Side-chain replacements in a minibinder against a UPF0102 protein

The target was the UPF0102 protein SAMN02927928_3074: MDKALRGAKAHKRGHLAEYVALIHLMLKGYRILGFRLKMPQGEIDILAQKGTRLHLVEVKQRRSHEEAFETVSTIQQERLWQAGLALLEKKPRLRKLDLVIDLYTIAPGQWPRHQINAFEKIERF

The starting design was a 66-residue minibinder: MSLKEILNKFAKEKSEPLKKSSGGRAEYARGELAIIIKMAEKSGIEFDFENKDDDFLAAKKLAKKL

Co-folded model of the target and the binder:
Amino acid sequence: MDKALRGAKAHKRGHLAEYVALIHLMLKGYRILGFRLKMPQGEIDILAQKGTRLHLVEVKQRRSHEEAFETVSTIQQERLWQAGLALLEKKPRLRKLDLVIDLYTIAPGQWPRHQINAFEKIERF
Amino acid sequence: MSLKEILNKFAKEKSEPLKKSSGGRAEYARGELAIIIKMAEKSGIEFDFENKDDDFLAAKKLAKKL
């Protein structure tokens, strides 16, 4: 089993914002399955589970929540989807969960914002 | 509830599954406990309990690498 919290490079200045997000998610009933997970498809900031959903949580700290949202490109969204799908295939315990991508944003002077399923695909019409 | 109360509550809650779990579930719980310990360290908060459990000490060691 890949160790869920070891990440490829953990020695660092550790942003307090990321730890705030982790604690906040635990308060909301999320089980933290991984932190800074390195995948061939890219890095997942926080991997968490609540109920039947597997949440890939992207953490952004910017001057505003809107700016933070704008920094997540379509290419990054696709990489996160592919990383999540690879996790479901690789880990039998996760296969039955519904994969969603969340955005957790922190802006000065404002409460943190957790947008669940922030990048849901438009099915078409 | 204060941050100290929250971190103490979670530290106790995450310690219990480690005693009854193995494999992946135990590893996840240890990781969560390490995050809690790290946040307590960054905040200057000491836990209200003494824990010499091997699982807690392992989580504390892991927290130093975060």
């Amino acid at each position: 089993m890949d160790k869920a919290l070891r990440g490829a490079k953990a020695h660092k200045r550790g942003h307090l914002a990321e730890y705030v997000a982790l604690i906040h998610l635990m308060l909301k009933g999320y089980r933290i399955l991984g932190f800074r997970l390195k995948m061939p498809q890219g890095e997942i900031d926080i991997l968490a589970q609540k109920g039947t959903r597997l949440h890939l949580v992207e953490v952004k700290q910017r001057r505003s929540h809107e700016e933070a949202f704008e920094t997540v490109s379509t290419i990054q969204q696709e990489r996160l989807w592919q990383a999540g799908l690879a996790l479901l295939e690789k880990k039998p315990r996760l296969r039955k969960l519904d994969l969603v991508i969340d955005l957790y944003t922190i802006a000065p002077g404002q409460w943190p914002r957790h947008q669940i399923n922030a990048f849901e695909k438009i099915e078409r019409f | 509830m204060s941050l100290k109360e929250i971190l103490n509550k979670f530290a106790k809650e995450k310690s219990e599954p480690l005693k009854k779990s193995s494999g992946g579930r135990a590893e996840y719980a240890r990781g969560e406990l390490a995050i809690i310990i790290k946040m307590a360290e960054k905040s200057g908060i000491e836990f209200d309990f003494e824990n010499k459990d091997d699982d807690f000490l392992a989580a504390k060691k892991l927290a130093k690498k975060l």

The site on the target had a hydrophobic helical face made of Leu16, Tyr19, Leu22, Ile23, Met26 and Leu27. Beside it ran a strand carrying Arg31, Ile32 and Leu33, with Arg93 nearby. The binder met this surface mainly through its first two helices.

All structures and outcomes came from computational prediction, and none was measured. Each mutant was compared with its parent sequence, meaning the best design up to that point.

Relative to the starting sequence, P17Q was predicted to bind better. Neither proline nor glutamine at this position in the binder's first helix made steady contact with the target, so contacts did not explain the gain. Proline lacks a backbone amide hydrogen and distorts helices, and its removal may have steadied the fold. P17Q was carried forward.

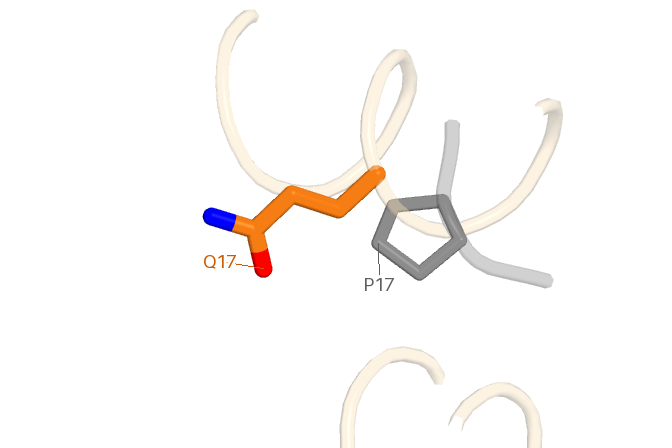
P17Q, with the old side chain gray and the new one orange; target residues, blue in other close-ups, were too distant to draw. These views use one predicted model apiece and draw its polar contacts as dashes; the discussion ignores those that don't recur across predictions.

L7V made predicted binding much weaker. Leu7, in the binder's first helix, had only grazed target Ile23, yet the valine mutant could not be placed reliably on the target. So light a contact hardly explained the loss, and the shorter, beta-branched side chain may have disturbed the binder's own packing.

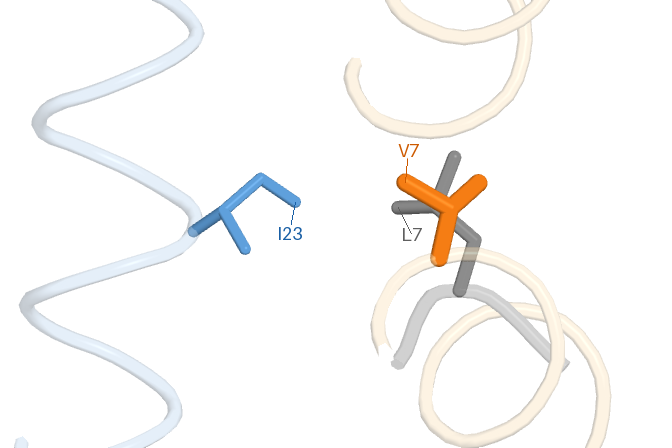
L7V beside target Ile23.

Once I36W was made, the modelled interaction was severely undermined. Ile36, in the binder's second helix, had rested against target Met26, whereas tryptophan gave no dependable complex. The large indole ring probably did not fit the available space.

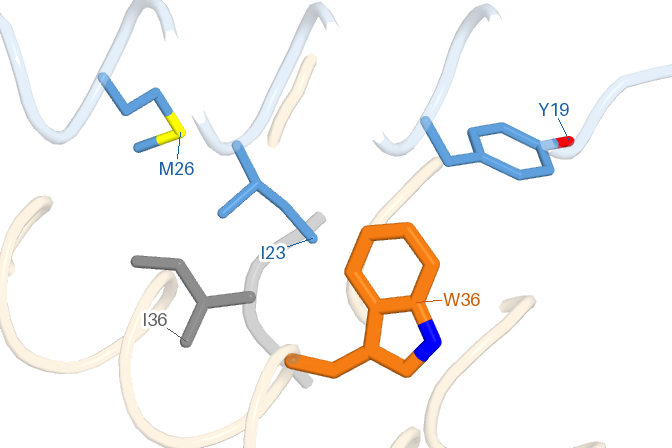
I36W with target Tyr19, Ile23 and Met26.

When E32Y was tried, predicted binding dropped sharply. Glu32, in the binder's second helix, had lain against target Met26 and Ile32 and hydrogen-bonded to the Ile32 backbone. The mutant's binding mode was uncertain, suggesting that a bulky phenol could not stand in for the carboxylate at the edge of the strand.

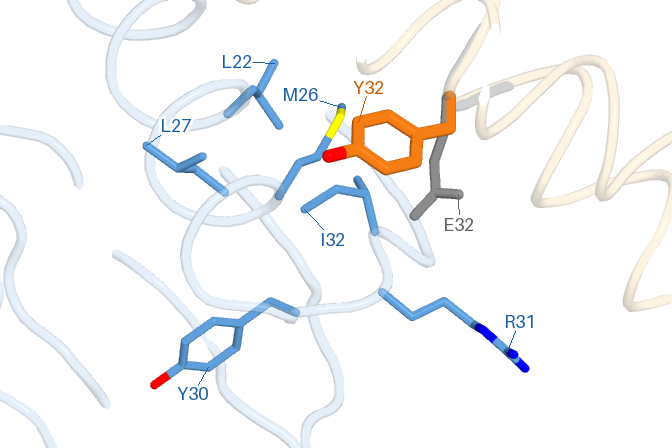
E32Y overlaid on the parent pose, with target Met26, Arg31 and Ile32.

Relative to the parent sequence, M39V was expected to bind far worse. Met39 had reached from the binder's second helix to target Leu16 and Tyr19, and no convincing arrangement emerged with valine. Valine is also hydrophobic, but it probably lacked the length and flexibility to span this patch.

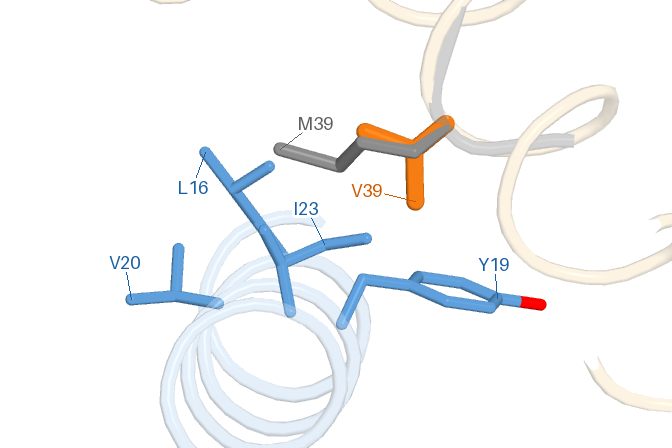
M39V overlaid on the parent pose, with target Leu16, Tyr19, Val20 and Ile23.

I35V made computed binding much weaker. Ile35, in the binder's second helix, had fitted against target Leu22 and Met26, while the mutant had no well-defined position on the target. Valine is just one carbon smaller, so the result suggested a need to fill this space closely.

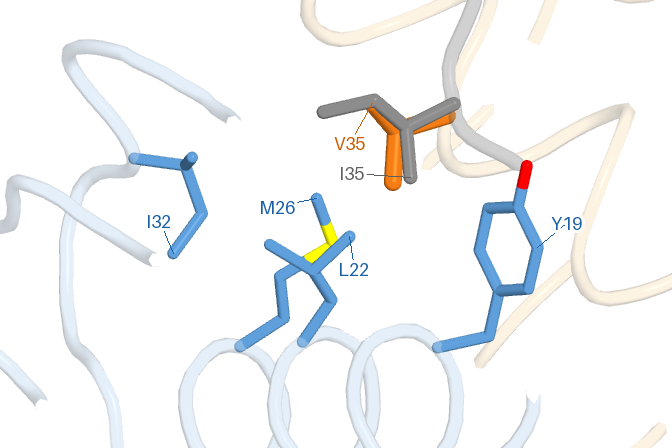
I35V among target Tyr19, Leu22, Met26 and Ile32.

With F10D in place, the predicted interaction was badly undermined. Phe10, in the binder's first helix, had covered target Met26 and Leu27, and aspartate left the complex unresolved. The likely cost was the exchange of a broad nonpolar surface for a charge that is unfavorable to bury.

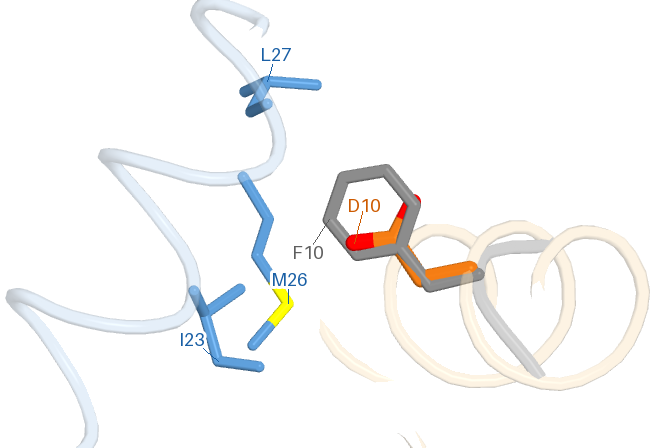
F10D overlaid on the parent pose, with target Ile23, Met26 and Leu27.

I36M was tried, and binding fell steeply in the model. The contact between binder Ile36 and target Met26 gave way to an unreliable placement. Since flexible methionine and bulky tryptophan both fared poorly, the position seemed to favor the compact, branched shape of isoleucine.

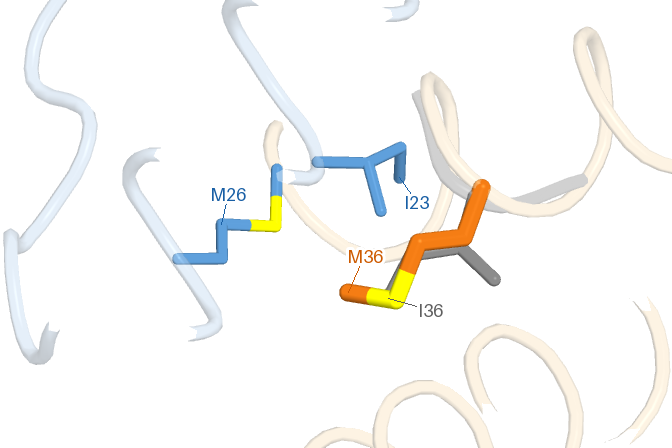
I36M overlaid on the parent pose, with target Ile23 and Met26.

Relative to the parent sequence, which still carried only P17Q, G24E was predicted to bind far better. Gly24, in the binder's second helix, had made no lasting target contact, whereas Glu24 formed a salt bridge with target Arg93. Binder Glu32 also gained a salt bridge with target Arg31. An acid apparently suited this basic edge of the site, and replacing glycine may also have stiffened the helix. The parent sequence became P17Q/G24E.

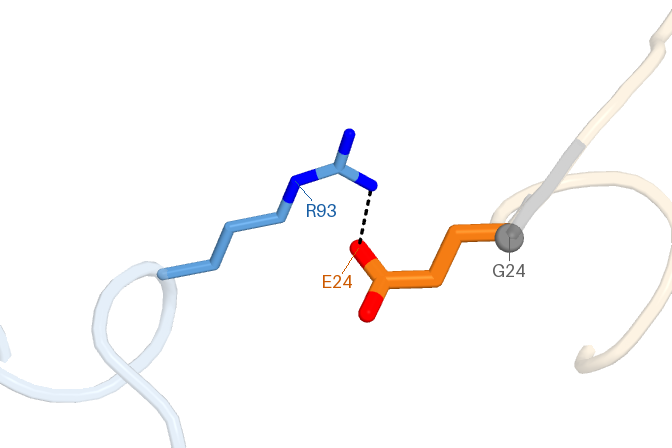
G24E beside target Arg93.

Y28D made predicted binding little different. Tyr28, in the binder's second helix, had leaned on target Leu33, while Asp28 touched target Arg31 and formed a salt bridge with Arg93. Target Arg31 lost its bridge to binder Glu32, but also its close approach to the like-charged binder Lys14. These gains and losses may have cancelled, and the replacement was not kept.

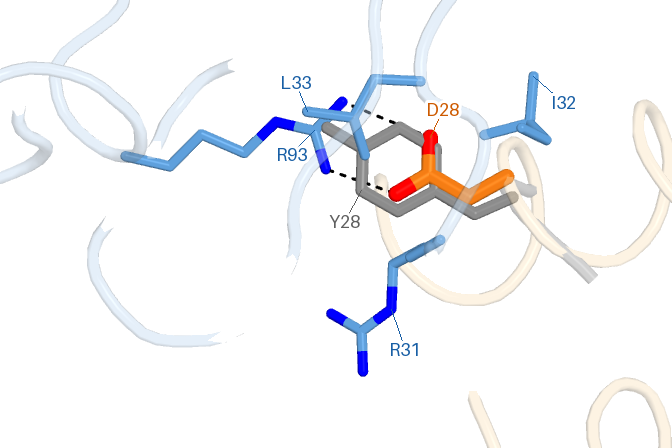
Y28D with target Arg31, Ile32, Leu33 and Arg93.

Once I35H was made, the computed interaction was greatly weakened. Binder Ile35 had sat against target Leu22 and Met26, and histidine yielded no trustworthy bound structure. A flat, polar ring was presumably a poor match for these nonpolar neighbors.

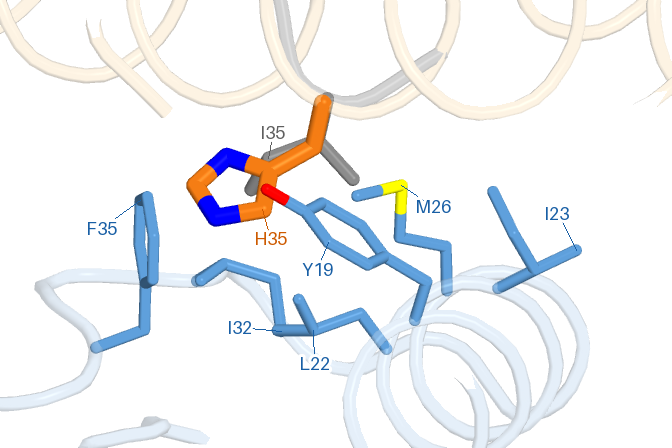
I35H overlaid on the parent pose, with target Tyr19, Leu22, Met26 and Phe35.

When E32H was tried, modelled binding dropped a long way. Binder Glu32 had combined packing against target Met26 and Ile32 with the backbone hydrogen bond and the Arg31 salt bridge. The mutant could not be positioned with confidence, probably because histidine reproduced neither the charge nor the geometry of glutamate.

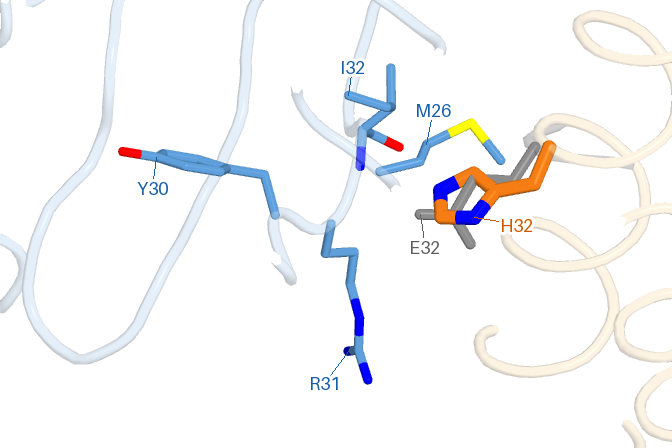
E32H with target Met26, Tyr30, Arg31 and Ile32.

Relative to the parent sequence, L66A was expected to bind about the same. Leu66, in the loop at the binder's C-terminus, had touched target Tyr19, and alanine made no steady contact. The contact seemed dispensable, perhaps because the binder's second helix also covered that ring. The parent sequence retained leucine.

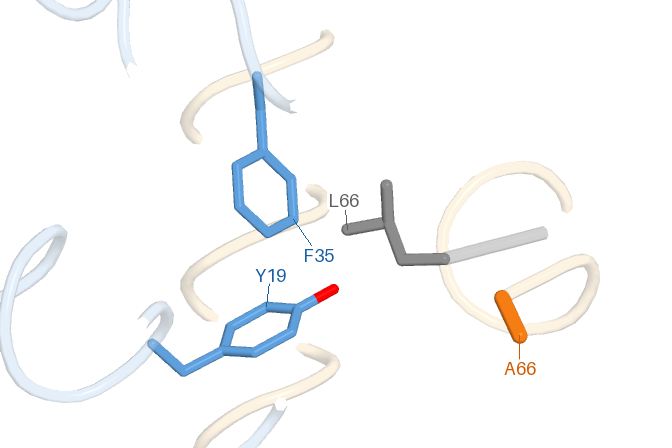
L66A with target Tyr19 and Phe35.

F10L made predicted binding much stronger. Binder Leu10 kept phenylalanine's contacts with target Met26 and Leu27 and added Ile23, while binder Gln17 gained a hydrogen bond to target Arg31. Taken with F10D, this suggested that the position needed a hydrophobic side chain and that leucine fitted the helical face better than a rigid ring. The parent sequence became F10L/P17Q/G24E.

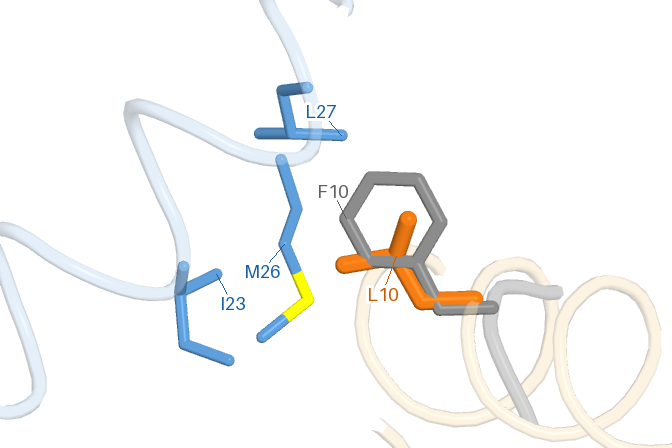
F10L with target Ile23, Met26 and Leu27.

Once Q17K was made, the modelled interaction was roughly preserved. The hydrogen bond from binder Gln17 to target Arg31 gave way to two neighboring positive charges. Arg31 also lost its bridge to binder Glu32, though it was no longer close to binder Lys14. The contacts did not readily explain the neutral result, but it fitted the idea that removing proline was what mattered here. Gln17 stayed.

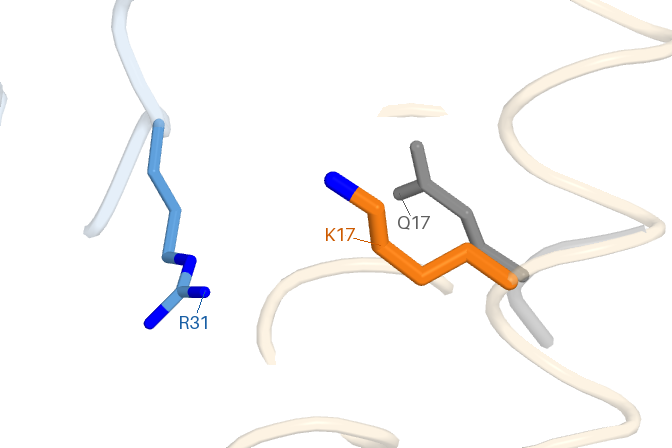
Q17K beside target Arg31.

R25F was tried, and predicted binding held about steady. Arg25, in the binder's second helix, had placed a positive charge near target Arg31. Phenylalanine removed that charge and lay against target Arg93, but binder Gln17 lost its hydrogen bond to Arg31, possibly offsetting any benefit. The replacement was not adopted.

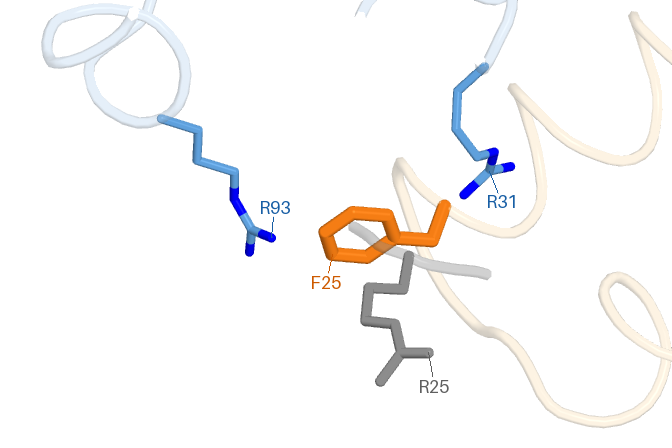
R25F with target Arg31 and Arg93.

Relative to the parent sequence, R25Y was predicted to bind much the same. Binder Tyr25 removed the same like-charge pairing but only brushed target Arg31 and Arg93. Binder Glu32 gained packing against Arg31, and the Gln17 hydrogen bond was again lost. Position 25 thus appeared tolerant, and arginine was retained.

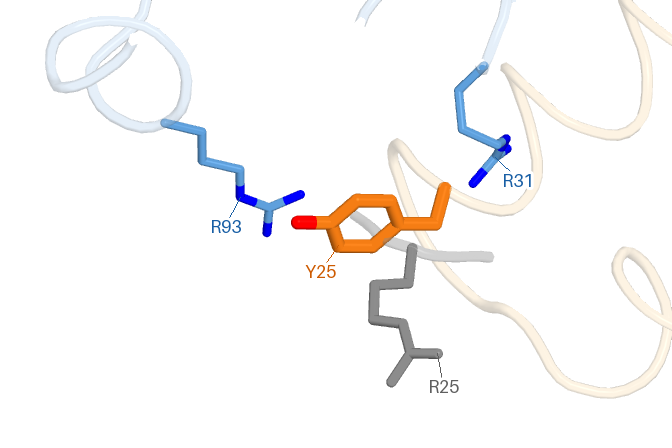
R25Y with target Arg31 and Arg93.

E32K made computed binding far weaker. Binder Glu32 had accepted a hydrogen bond from the target Ile32 backbone and paired with target Arg31, whereas the lysine mutant had no reliable bound arrangement. A lysine side chain can do neither job and would probably repel the arginine. Tyrosine, histidine and lysine together pointed to a need for the carboxylate.

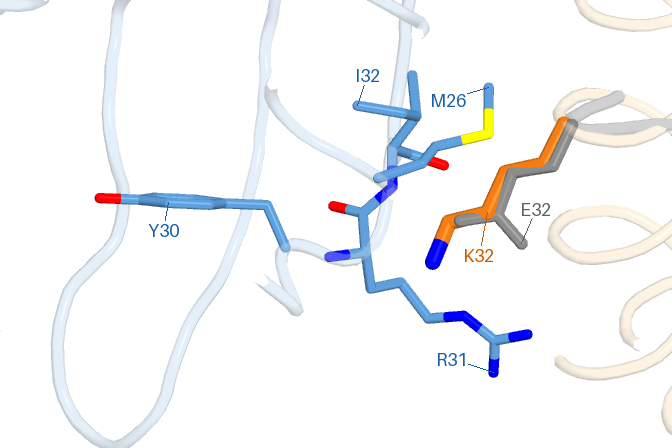
E32K overlaid on the parent pose, with target Met26, Tyr30, Arg31 and Ile32.

Once I35L was made, the predicted interaction was weakened. Binder Leu35 kept isoleucine's contacts with target Tyr19, Leu22 and Met26 and added target Phe35, while binder Leu66 lost contact with Tyr19. Given the neutral result of L66A, that loss was an unlikely explanation on its own. Leucine cost less than valine or histidine had, suggesting that it supplied suitable bulk with less suitable branching. Ile35 was kept.

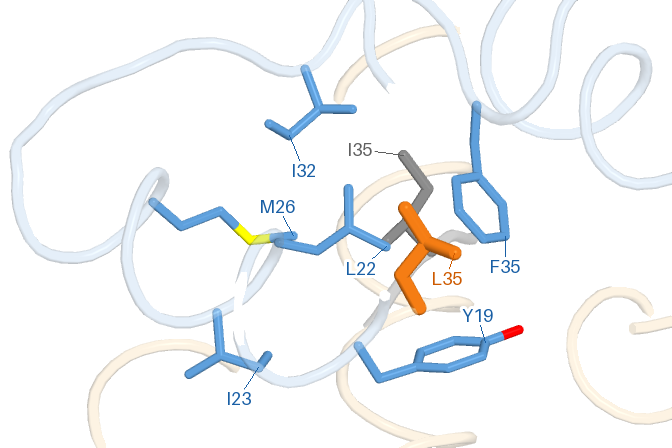
I35L among target Tyr19, Leu22, Met26 and Phe35.

The best design overall, predicted to bind far better than the start, was F10L/P17Q/G24E: MSLKEILNKLAKEKSEQLKKSSGERAEYARGELAIIIKMAEKSGIEFDFENKDDDFLAAKKLAKKL

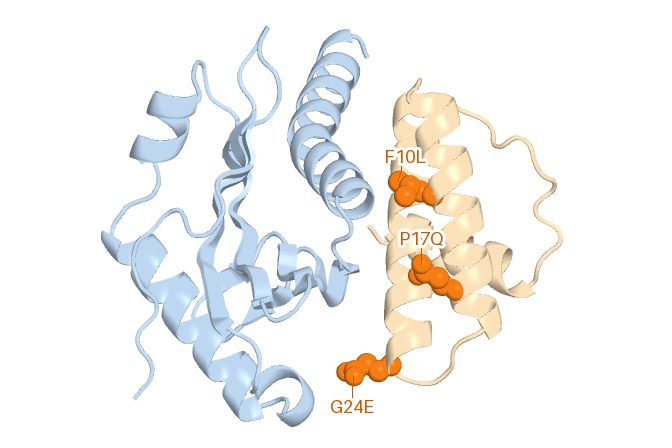
The final complex, with the target pale blue, the binder pale orange and the side chains of F10L/P17Q/G24E as orange spheres.

The predictions favored closely fitted nonpolar side chains over the target's helical face: leucine at binder position 10, isoleucine at 35 and 36 around target Met26, and methionine at 39 reaching target Leu16 and Tyr19. Binder Leu7 also mattered despite its light contact. At the basic edge, they favored glutamate at binder position 32, meeting the target's Ile32 backbone and Arg31, and at 24, pairing with target Arg93.

The changes to avoid in the binder, by these predictions, were shortening positions 7, 35 or 39 to valine, reshaping either central isoleucine, placing polar groups at 10 or 35, removing the carboxylate at 32, and having proline at 17. Positions 25, 28 and 66 tolerated the replacements tried, and position 17 accepted either glutamine or lysine.